The target is a sugar ABC transporter permease from Cyanobacteriota.

Target sequence: MTTTTPIRMTIDLTDADLDLDPEAMEELTSHVVEEMIELVDNARLMRESDRPEHGKPGLAGFILGVLQAEVNLQNAKAVLDFLGERFYGKTLKLDFEANGKKYSLEYRDKQQLDEAIEAIEKLSKID

Starting nanobody, numbered sequentially along the chain: QVQLQESGGGLVQAGGSLRLSCTTSGFTSSIYAVSWFRQAPGEEREFVGAILSRSGYTDYADSVKGRFTISRDNAKNTFYLQMNSLKTEDTAVYYCAAGEPSKSSGRYEPTYTYWGQGTQVTVSS

Here is the predicted structure of the unmutated complex.
Amino acid sequence: MTTTTPIRMTIDLTDADLDLDPEAMEELTSHVVEEMIELVDNARLMRESDRPEHGKPGLAGFILGVLQAEVNLQNAKAVLDFLGERFYGKTLKLDFEANGKKYSLEYRDKQQLDEAIEAIEKLSKID
Amino acid sequence: QVQLQESGGGLVQAGGSLRLSCTTSGFTSSIYAVSWFRQAPGEEREFVGAILSRSGYTDYADSVKGRFTISRDNAKNTFYLQMNSLKTEDTAVYYCAAGEPSKSSGRYEPTYTYWGQGTQVTVSS
């Protein structure tokens, strides 16, 4: 049985000092998803679809400024290069998760590329 | 005033199709999403899908992805839910709702302040 689990990458732009109102954040994040679809199969805006809000049954929707994608060793460099170029001069918060393990890091540009790739490698080789 | 009204519900056989409409008025720039929810008797209201009001970006719950499509007609101030390949488990009251951003923990999250009254969809086997 194949035990490979896709590595979920979460890209949080809310702390990237973009100083955007909700309308501009909506435009930015939806456009970034459209661009990332060329690099990965599962880019999307993050949703609250897994949990209803307390006291608000059945509520789920997009969280502006937070993206999710599936990554692997084959597409990792391209995705990270894209993020570094797209958000040049900004620091992004990235989470990588698979098999119950999670690595979090701040990603600014190519200076953190090896660290991000190492996180993906560790998650890809979880035995 | 922001108002939403659903229409187009009815009885349909499994495997069939149905299109719901959500006619809107009074939208402001603070409305960033229109979403469809559904609720079967005795169950919690569940998310079906959403469209972002400025960009037109859509996404769907896994249970309906590939079968349901959200679209809009700005000239008619109407959002649509096209439902294909209907199953008996799709039977529910369907609601459209308009979401405004609210900030929690530094993030903009939806608050669905405005709701339609709902339209019944019944899928028979």

All structures and binding effects here are computed predictions, not measurements.

## Round 1: binder positions 52 and 108

Problem: Is the variant with leucine 52 to phenylalanine and tyrosine 108 to arginine an improvement over the starting design?

Solution: No, it's a predicted step backward. Leu52 in CDR2 rests against the target's Glu26, Leu45 and Phe62. Tyr108 in CDR3 touches target Pro22 and Leu64 and shares a backbone hydrogen bond with the latter. The variant cannot be placed confidently, and either substitution could be responsible.

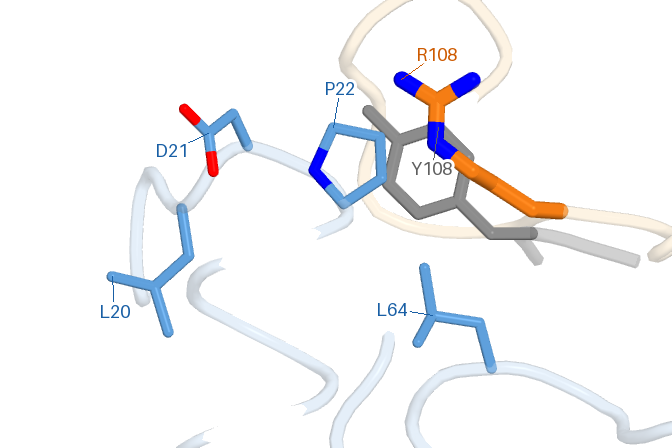
Tyrosine 108 to arginine, with the old side chain gray, the new one orange, and target Leu20, Pro22 and Leu64 blue. Only one of the repeated predictions is pictured each time, with dashes for its possible hydrogen bonds; only those that persist from model to model count as bonds in the text.

## Round 2: binder position 110

Problem: How does proline 110 to alanine compare with the running best?

Solution: It is predicted to underperform. Pro110 in CDR3 lies against target Gly61, and the alanine variant has no reliable pose. Proline's rigidity may help shape this version of the loop.

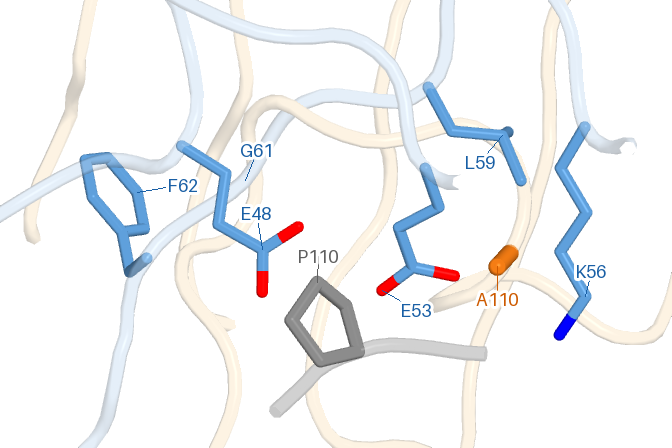
Proline 110 to alanine, overlaid on the earlier pose near target Gly61 and Phe62.

## Round 3: binder position 59

Problem: Would changing aspartate 59 to tyrosine make binding suffer?

Solution: No, predicted binding holds steady, and the substitution is not kept. Asp59 in CDR2 forms salt bridges with target Arg44 and Arg47 and touches Phe62. Tyrosine instead leans against target Arg47, Gly61 and Phe62. Binder Phe47 loses contact with target Arg47, while binder Lys65 no longer sits near the like-charged target Arg44. Gains and losses may cancel.

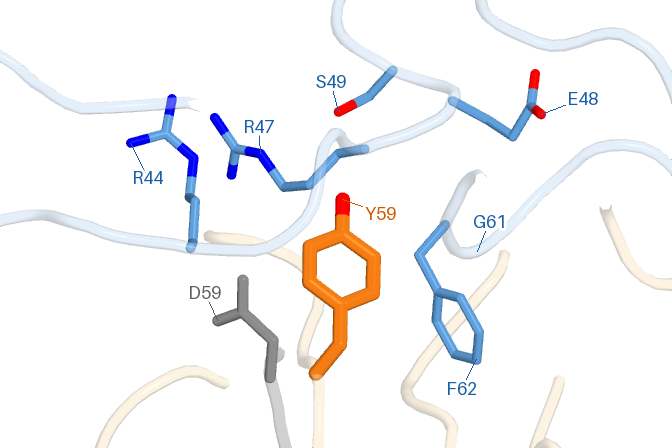
Aspartate 59 to tyrosine, beside target Arg44, Arg47, Gly61 and Phe62.

## Round 4: binder position 32

Problem: Does tyrosine 32 to arginine improve on the running best?

Solution: No, the prediction is probably a step backward. Tyr32 in CDR1 hydrogen-bonds to the backbone of target Phe62 and touches Leu64. The variant's placement is uncertain, but a flexible, charged side chain may suit these nonpolar neighbours less well.

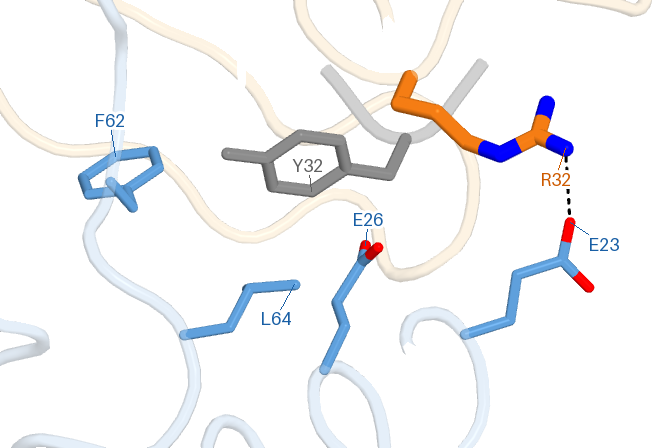
Tyrosine 32 to arginine, near target Glu23, Glu26, Phe62 and Leu64.

## Round 5: binder positions 53 and 59

Problem: Evaluate serine 53 to tyrosine together with aspartate 59 to glutamate.

Solution: The pair is expected to underperform the running best. In CDR2, Ser53 only grazes target Glu26, while Asp59 pairs with target Arg44 and Arg47. No dependable pose emerges. A bulky ring or a longer acid could disturb the fit, but their effects cannot be separated.

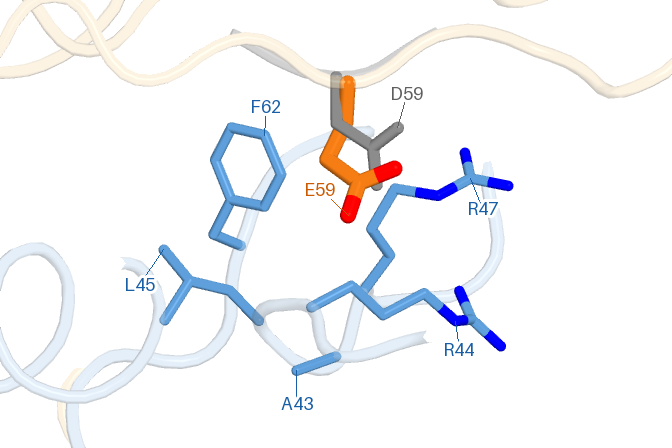
Aspartate 59 to glutamate, beside target Arg44, Arg47 and Phe62.

## Round 6: binder position 106

Problem: Would binding suffer from changing glycine 106 to proline?

Solution: Yes, predicted binding suffers. Gly106 in CDR3 only brushes target Thr14, and the variant has no trustworthy pose, so contacts don't explain the result. The loop may need backbone angles that proline forbids.

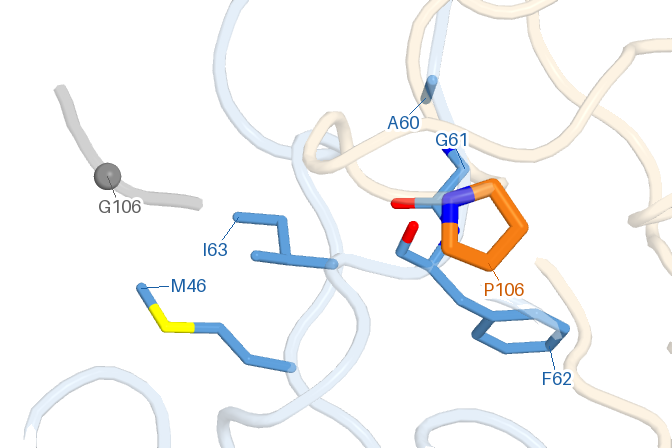
Glycine 106 to proline, overlaid on the earlier pose near target Gly61, Phe62 and Ile63.

## Round 7: binder position 52

Problem: Is leucine 52 to phenylalanine an improvement on its own?

Solution: No, it's a computed step backward, so the start remains the running best. Leu52 fits among target Glu26, Leu45 and Phe62, whereas the variant finds no convincing placement. Both side chains are hydrophobic, which suggests that size or shape matters here.

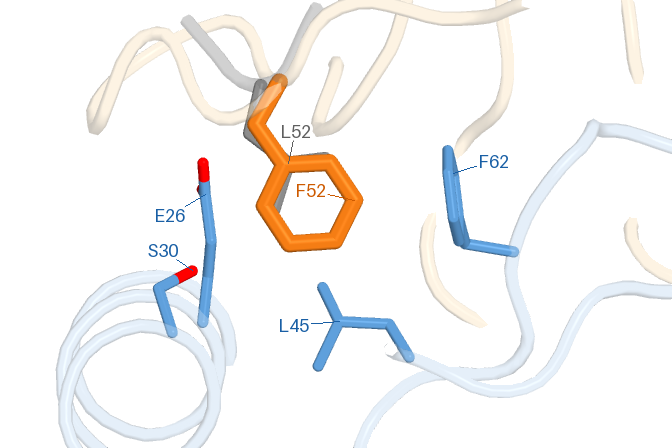
Leucine 52 to phenylalanine, among target Glu26, Leu45 and Phe62.

## Round 8: binder positions 101 and 109

Problem: Evaluate proline 101 to tyrosine together with glutamate 109 to lysine.

Solution: The pair is predicted to outperform the running best, and both CDR3 substitutions are carried forward. Glu109 sits near the like-charged target Glu48, and lysine replaces that likely repulsion with a salt bridge. Pro101 touches target Pro22, whereas Tyr101 meets target Leu64. Binder Tyr32 meanwhile trades target Leu64 for Glu23. Either substitution, or both, could supply the gain.

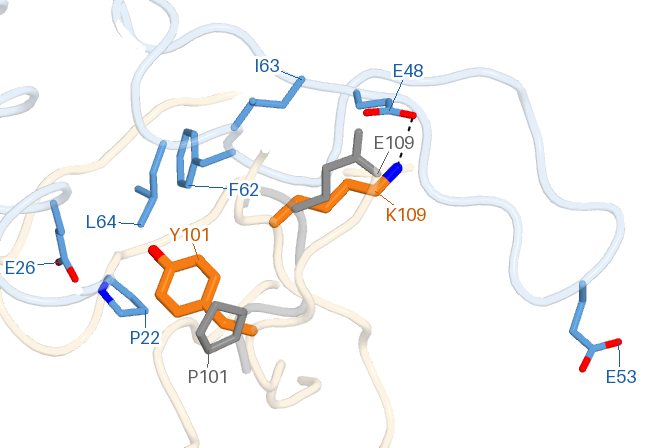
Glutamate 109 to lysine and proline 101 to tyrosine, with target Pro22, Glu48 and Leu64.

## Round 9: binder position 57

Problem: Would changing tyrosine 57 to valine hurt binding?

Solution: Yes, predicted binding suffers badly. Tyr57 in CDR2 lies against target Leu45 and Phe62 and hydrogen-bonds to the Leu45 backbone. The variant cannot be positioned reliably. Valine has no hydroxyl and is probably too short to fill the ring's place.

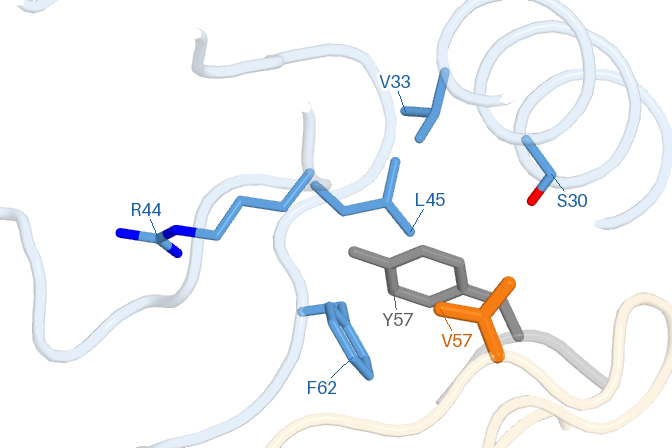
Tyrosine 57 to valine, near target Val33, Leu45 and Phe62.

## Round 10: binder position 101

Problem: Is tyrosine 101 to glycine an improvement over the running best?

Solution: No, it's a modelled step backward. Glycine removes the ring that meets target Leu64, and the pose becomes uncertain. Lost nonpolar contact and a floppier CDR3 are both plausible causes.

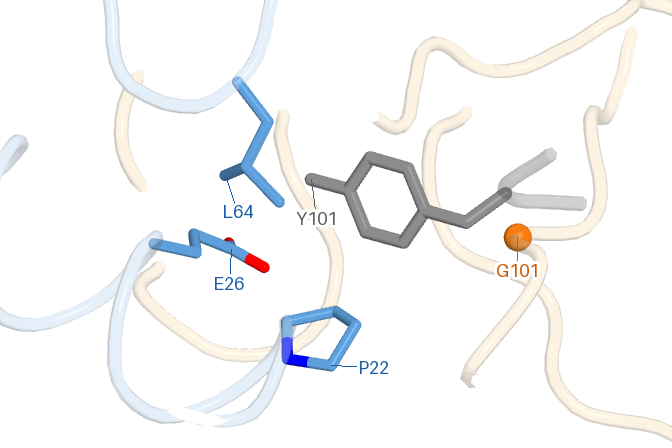
Tyrosine 101 to glycine, near target Pro22, Glu26 and Leu64.

## Round 11: binder position 109

Problem: How does lysine 109 to serine affect this binder?

Solution: It is predicted to match the running best, so Lys109 stays. Serine replaces the salt bridge to target Glu48 with a hydrogen bond to the same residue. A positive charge therefore seems optional, with a neutral polar partner serving about as well.

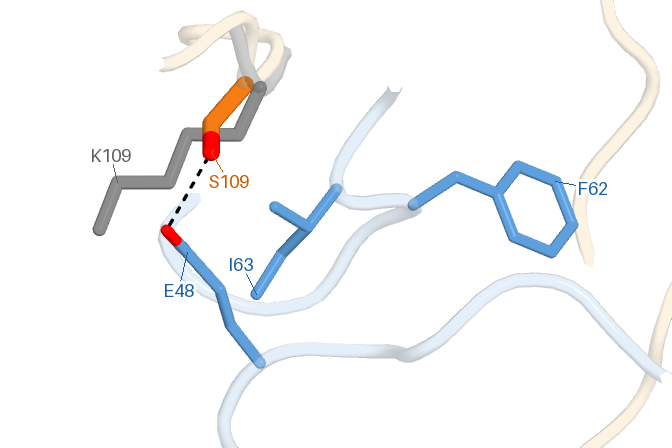
Lysine 109 to serine, beside target Glu48, Phe62 and Ile63.

## Round 12: binder position 57

Problem: Would binding suffer from changing tyrosine 57 to phenylalanine?

Solution: Yes, binding is expected to suffer. Phenylalanine keeps the ring that meets target Leu45 and Phe62 but lacks the hydroxyl, and no firm pose results. The hydrogen bond to the Leu45 backbone probably matters, and the milder loss than with valine suggests the ring contributes too.

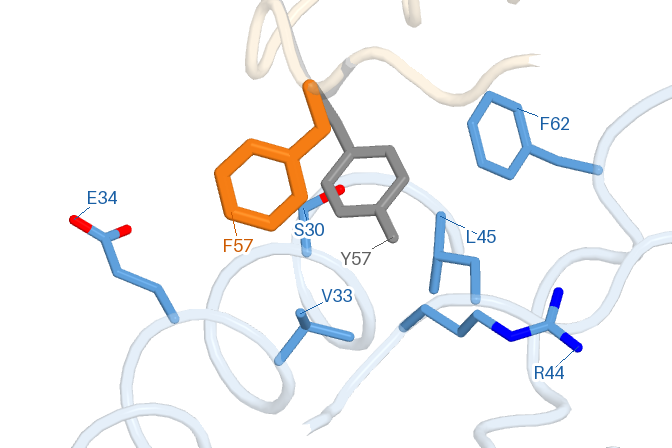
Tyrosine 57 to phenylalanine, near target Val33, Leu45 and Phe62.

## Round 13: binder positions 50 and 57

Problem: Does combining alanine 50 to aspartate with tyrosine 57 to arginine improve the binder?

Solution: No, it's a large predicted step backward. Both original CDR2 residues touch target Phe62, and Tyr57 also holds target Leu45. The variant has no credible placement. Burying charges against this hydrophobic patch is probably costly, though neither substitution can be blamed alone.

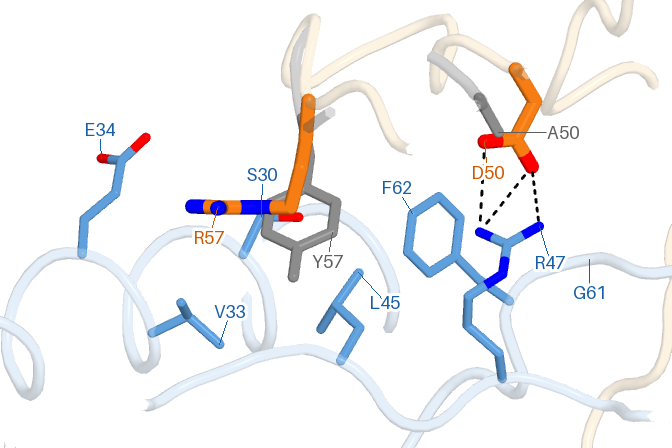
Tyrosine 57 to arginine and alanine 50 to aspartate, around target Leu45 and Phe62.

## Round 14: binder positions 52 and 101

Problem: Evaluate leucine 52 to lysine together with tyrosine 101 to tryptophan.

Solution: The pair is computed to fall far below the running best. Leu52 contacts target Glu26 and Phe62, and Tyr101 contacts target Leu64, but the variant's pose is unresolved. A charge beside Phe62, an oversized ring beside Leu64, or both may be responsible.

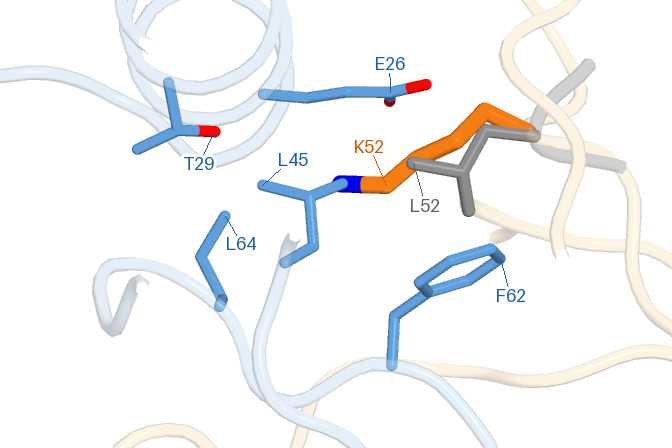
Leucine 52 to lysine, among target Glu26, Leu45, Phe62 and Leu64.

## Round 15: binder position 110

Problem: If proline 110 to alanine were tried on the current running best, would binding suffer?

Solution: No, predicted binding actually improves, and Ala110 is kept. It retains the contact with target Gly61 and adds a backbone-to-backbone hydrogen bond with target Phe62, plausibly through the amide hydrogen that proline lacks. Binder Tyr101 gains a hydrogen bond to target Glu26, while binder Tyr32 and Arg107 lose contact with target Glu23 and Val66, respectively.

The same substitution ranks worse in round 2. Only positions 101 and 109 differ between the two backgrounds, so they may change how CDR3 accommodates alanine.

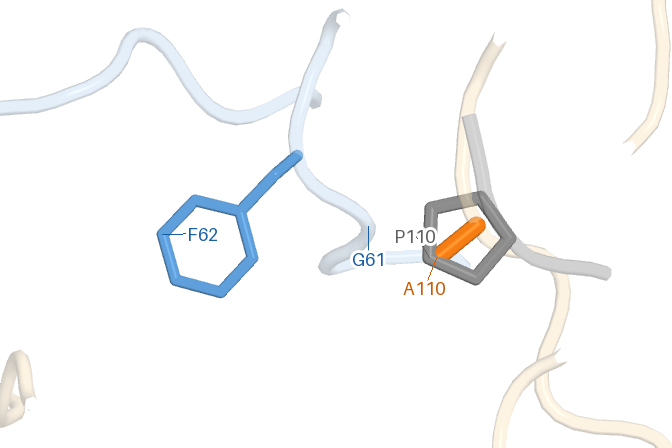
Proline 110 to alanine, beside target Gly61 and Phe62.

## Round 16: binder position 29

Problem: Is serine 29 to leucine an improvement over the running best?

Solution: No, it's a major step backward in predicted binding. Ser29 hardly reaches target Glu23, and the variant cannot be placed with confidence. That faint contact doesn't explain so large a loss, though leucine might distort CDR1.

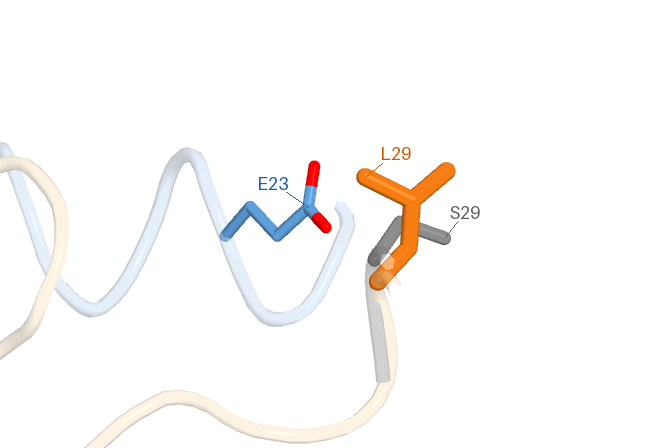
Serine 29 to leucine, overlaid on the earlier pose near target Glu23.

## Round 17: binder position 112

Problem: How does tyrosine 112 to lysine compare with the running best?

Solution: It is predicted to do better and is carried forward. Tyr112 in CDR3 only skims target Ala60, Gly61 and Phe62, and lysine makes no lasting contact, but the pose shifts. Binder Ser30 gains a hydrogen bond to target Glu23, binder Ile31 meets that same glutamate, and binder Ser35 reaches target Ala60. In exchange, binder Phe47, Ser55 and Tyr101 lose contacts with target Ala60, Ser30 and Pro22, respectively. The benefit seems indirect, perhaps from seating CDR1 better.

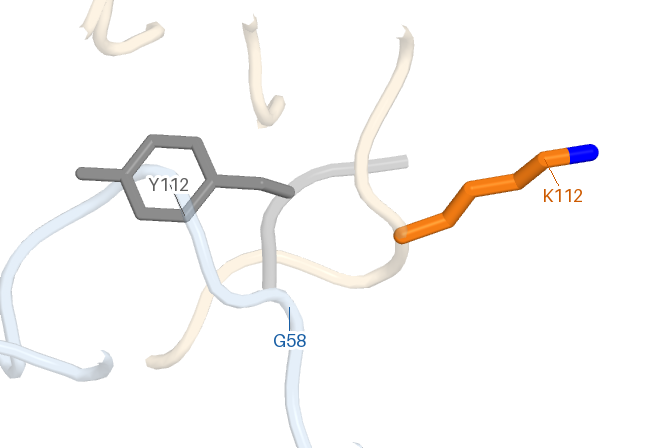
Tyrosine 112 to lysine near target Gly58, with the old binder overlaid on the new pose.

## Round 18: binder position 30

Problem: Would changing serine 30 to aspartate hurt binding?

Solution: Yes, modelled binding suffers, so serine stays. Binder Ser30 hydrogen-bonds to target Glu23, whereas aspartate has no consistent partner, and binder Ile31 also loses its contact with Glu23. Repulsion between the two acids is a likely reason.

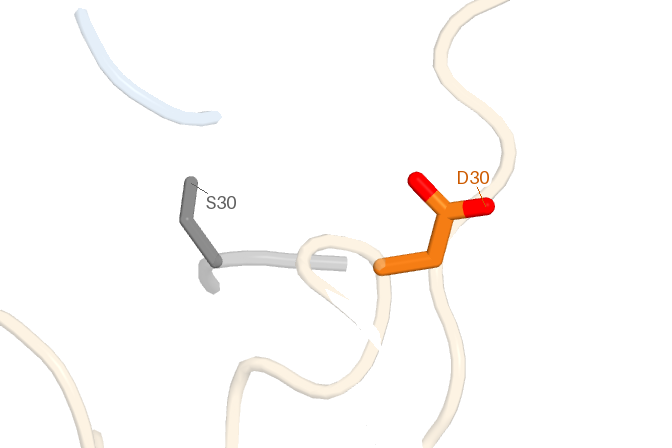
Serine 30 to aspartate, with the old binder overlaid on the new pose and no target residue close enough to draw.

## The overall best and what the target wants

The best design comes from round 17 and is predicted to bind far better than the start. It carries proline 101 to tyrosine, glutamate 109 to lysine, proline 110 to alanine and tyrosine 112 to lysine.

Final sequence: QVQLQESGGGLVQAGGSLRLSCTTSGFTSSIYAVSWFRQAPGEEREFVGAILSRSGYTDYADSVKGRFTISRDNAKNTFYLQMNSLKTEDTAVYYCAAGEYSKSSGRYKATKTYWGQGTQVTVSS

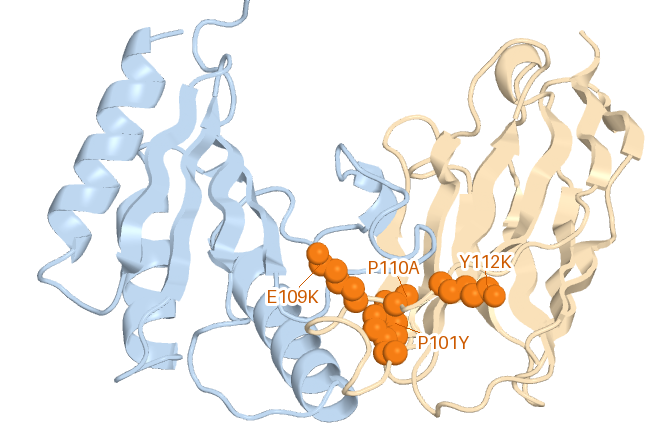
The final complex, with the target pale blue, the binder pale orange and the substituted side chains as orange spheres.

The predictions favor a snug, uncharged cover for the target's hydrophobic Leu45, Phe62 and Leu64. Binder Ala50, Leu52, Tyr57, Tyr101 and Tyr108 supply it, with framework Phe37 and Phe47 extending the interface. The evidence is clearest for tyrosine at 57, where ring and hydroxyl both appear to count, and for leucine over phenylalanine at 52.

Around that patch, they favor compatible polar partners: serine at binder position 30 for target Glu23, and lysine or serine at 109 for target Glu48. Binder position 59 accepts aspartate or tyrosine beside target Arg47. In CDR3, alanine at 110 is favored once Tyr101 and Lys109 are present, and lysine ranks above tyrosine at 112.

On the binder, the predictions discourage aspartate at 30, leucine at 29, glycine at 101, proline at 106 and probably arginine at 32. Paired substitutions also suggest keeping charges out of positions 50, 52 and 57, which face the target's Phe62.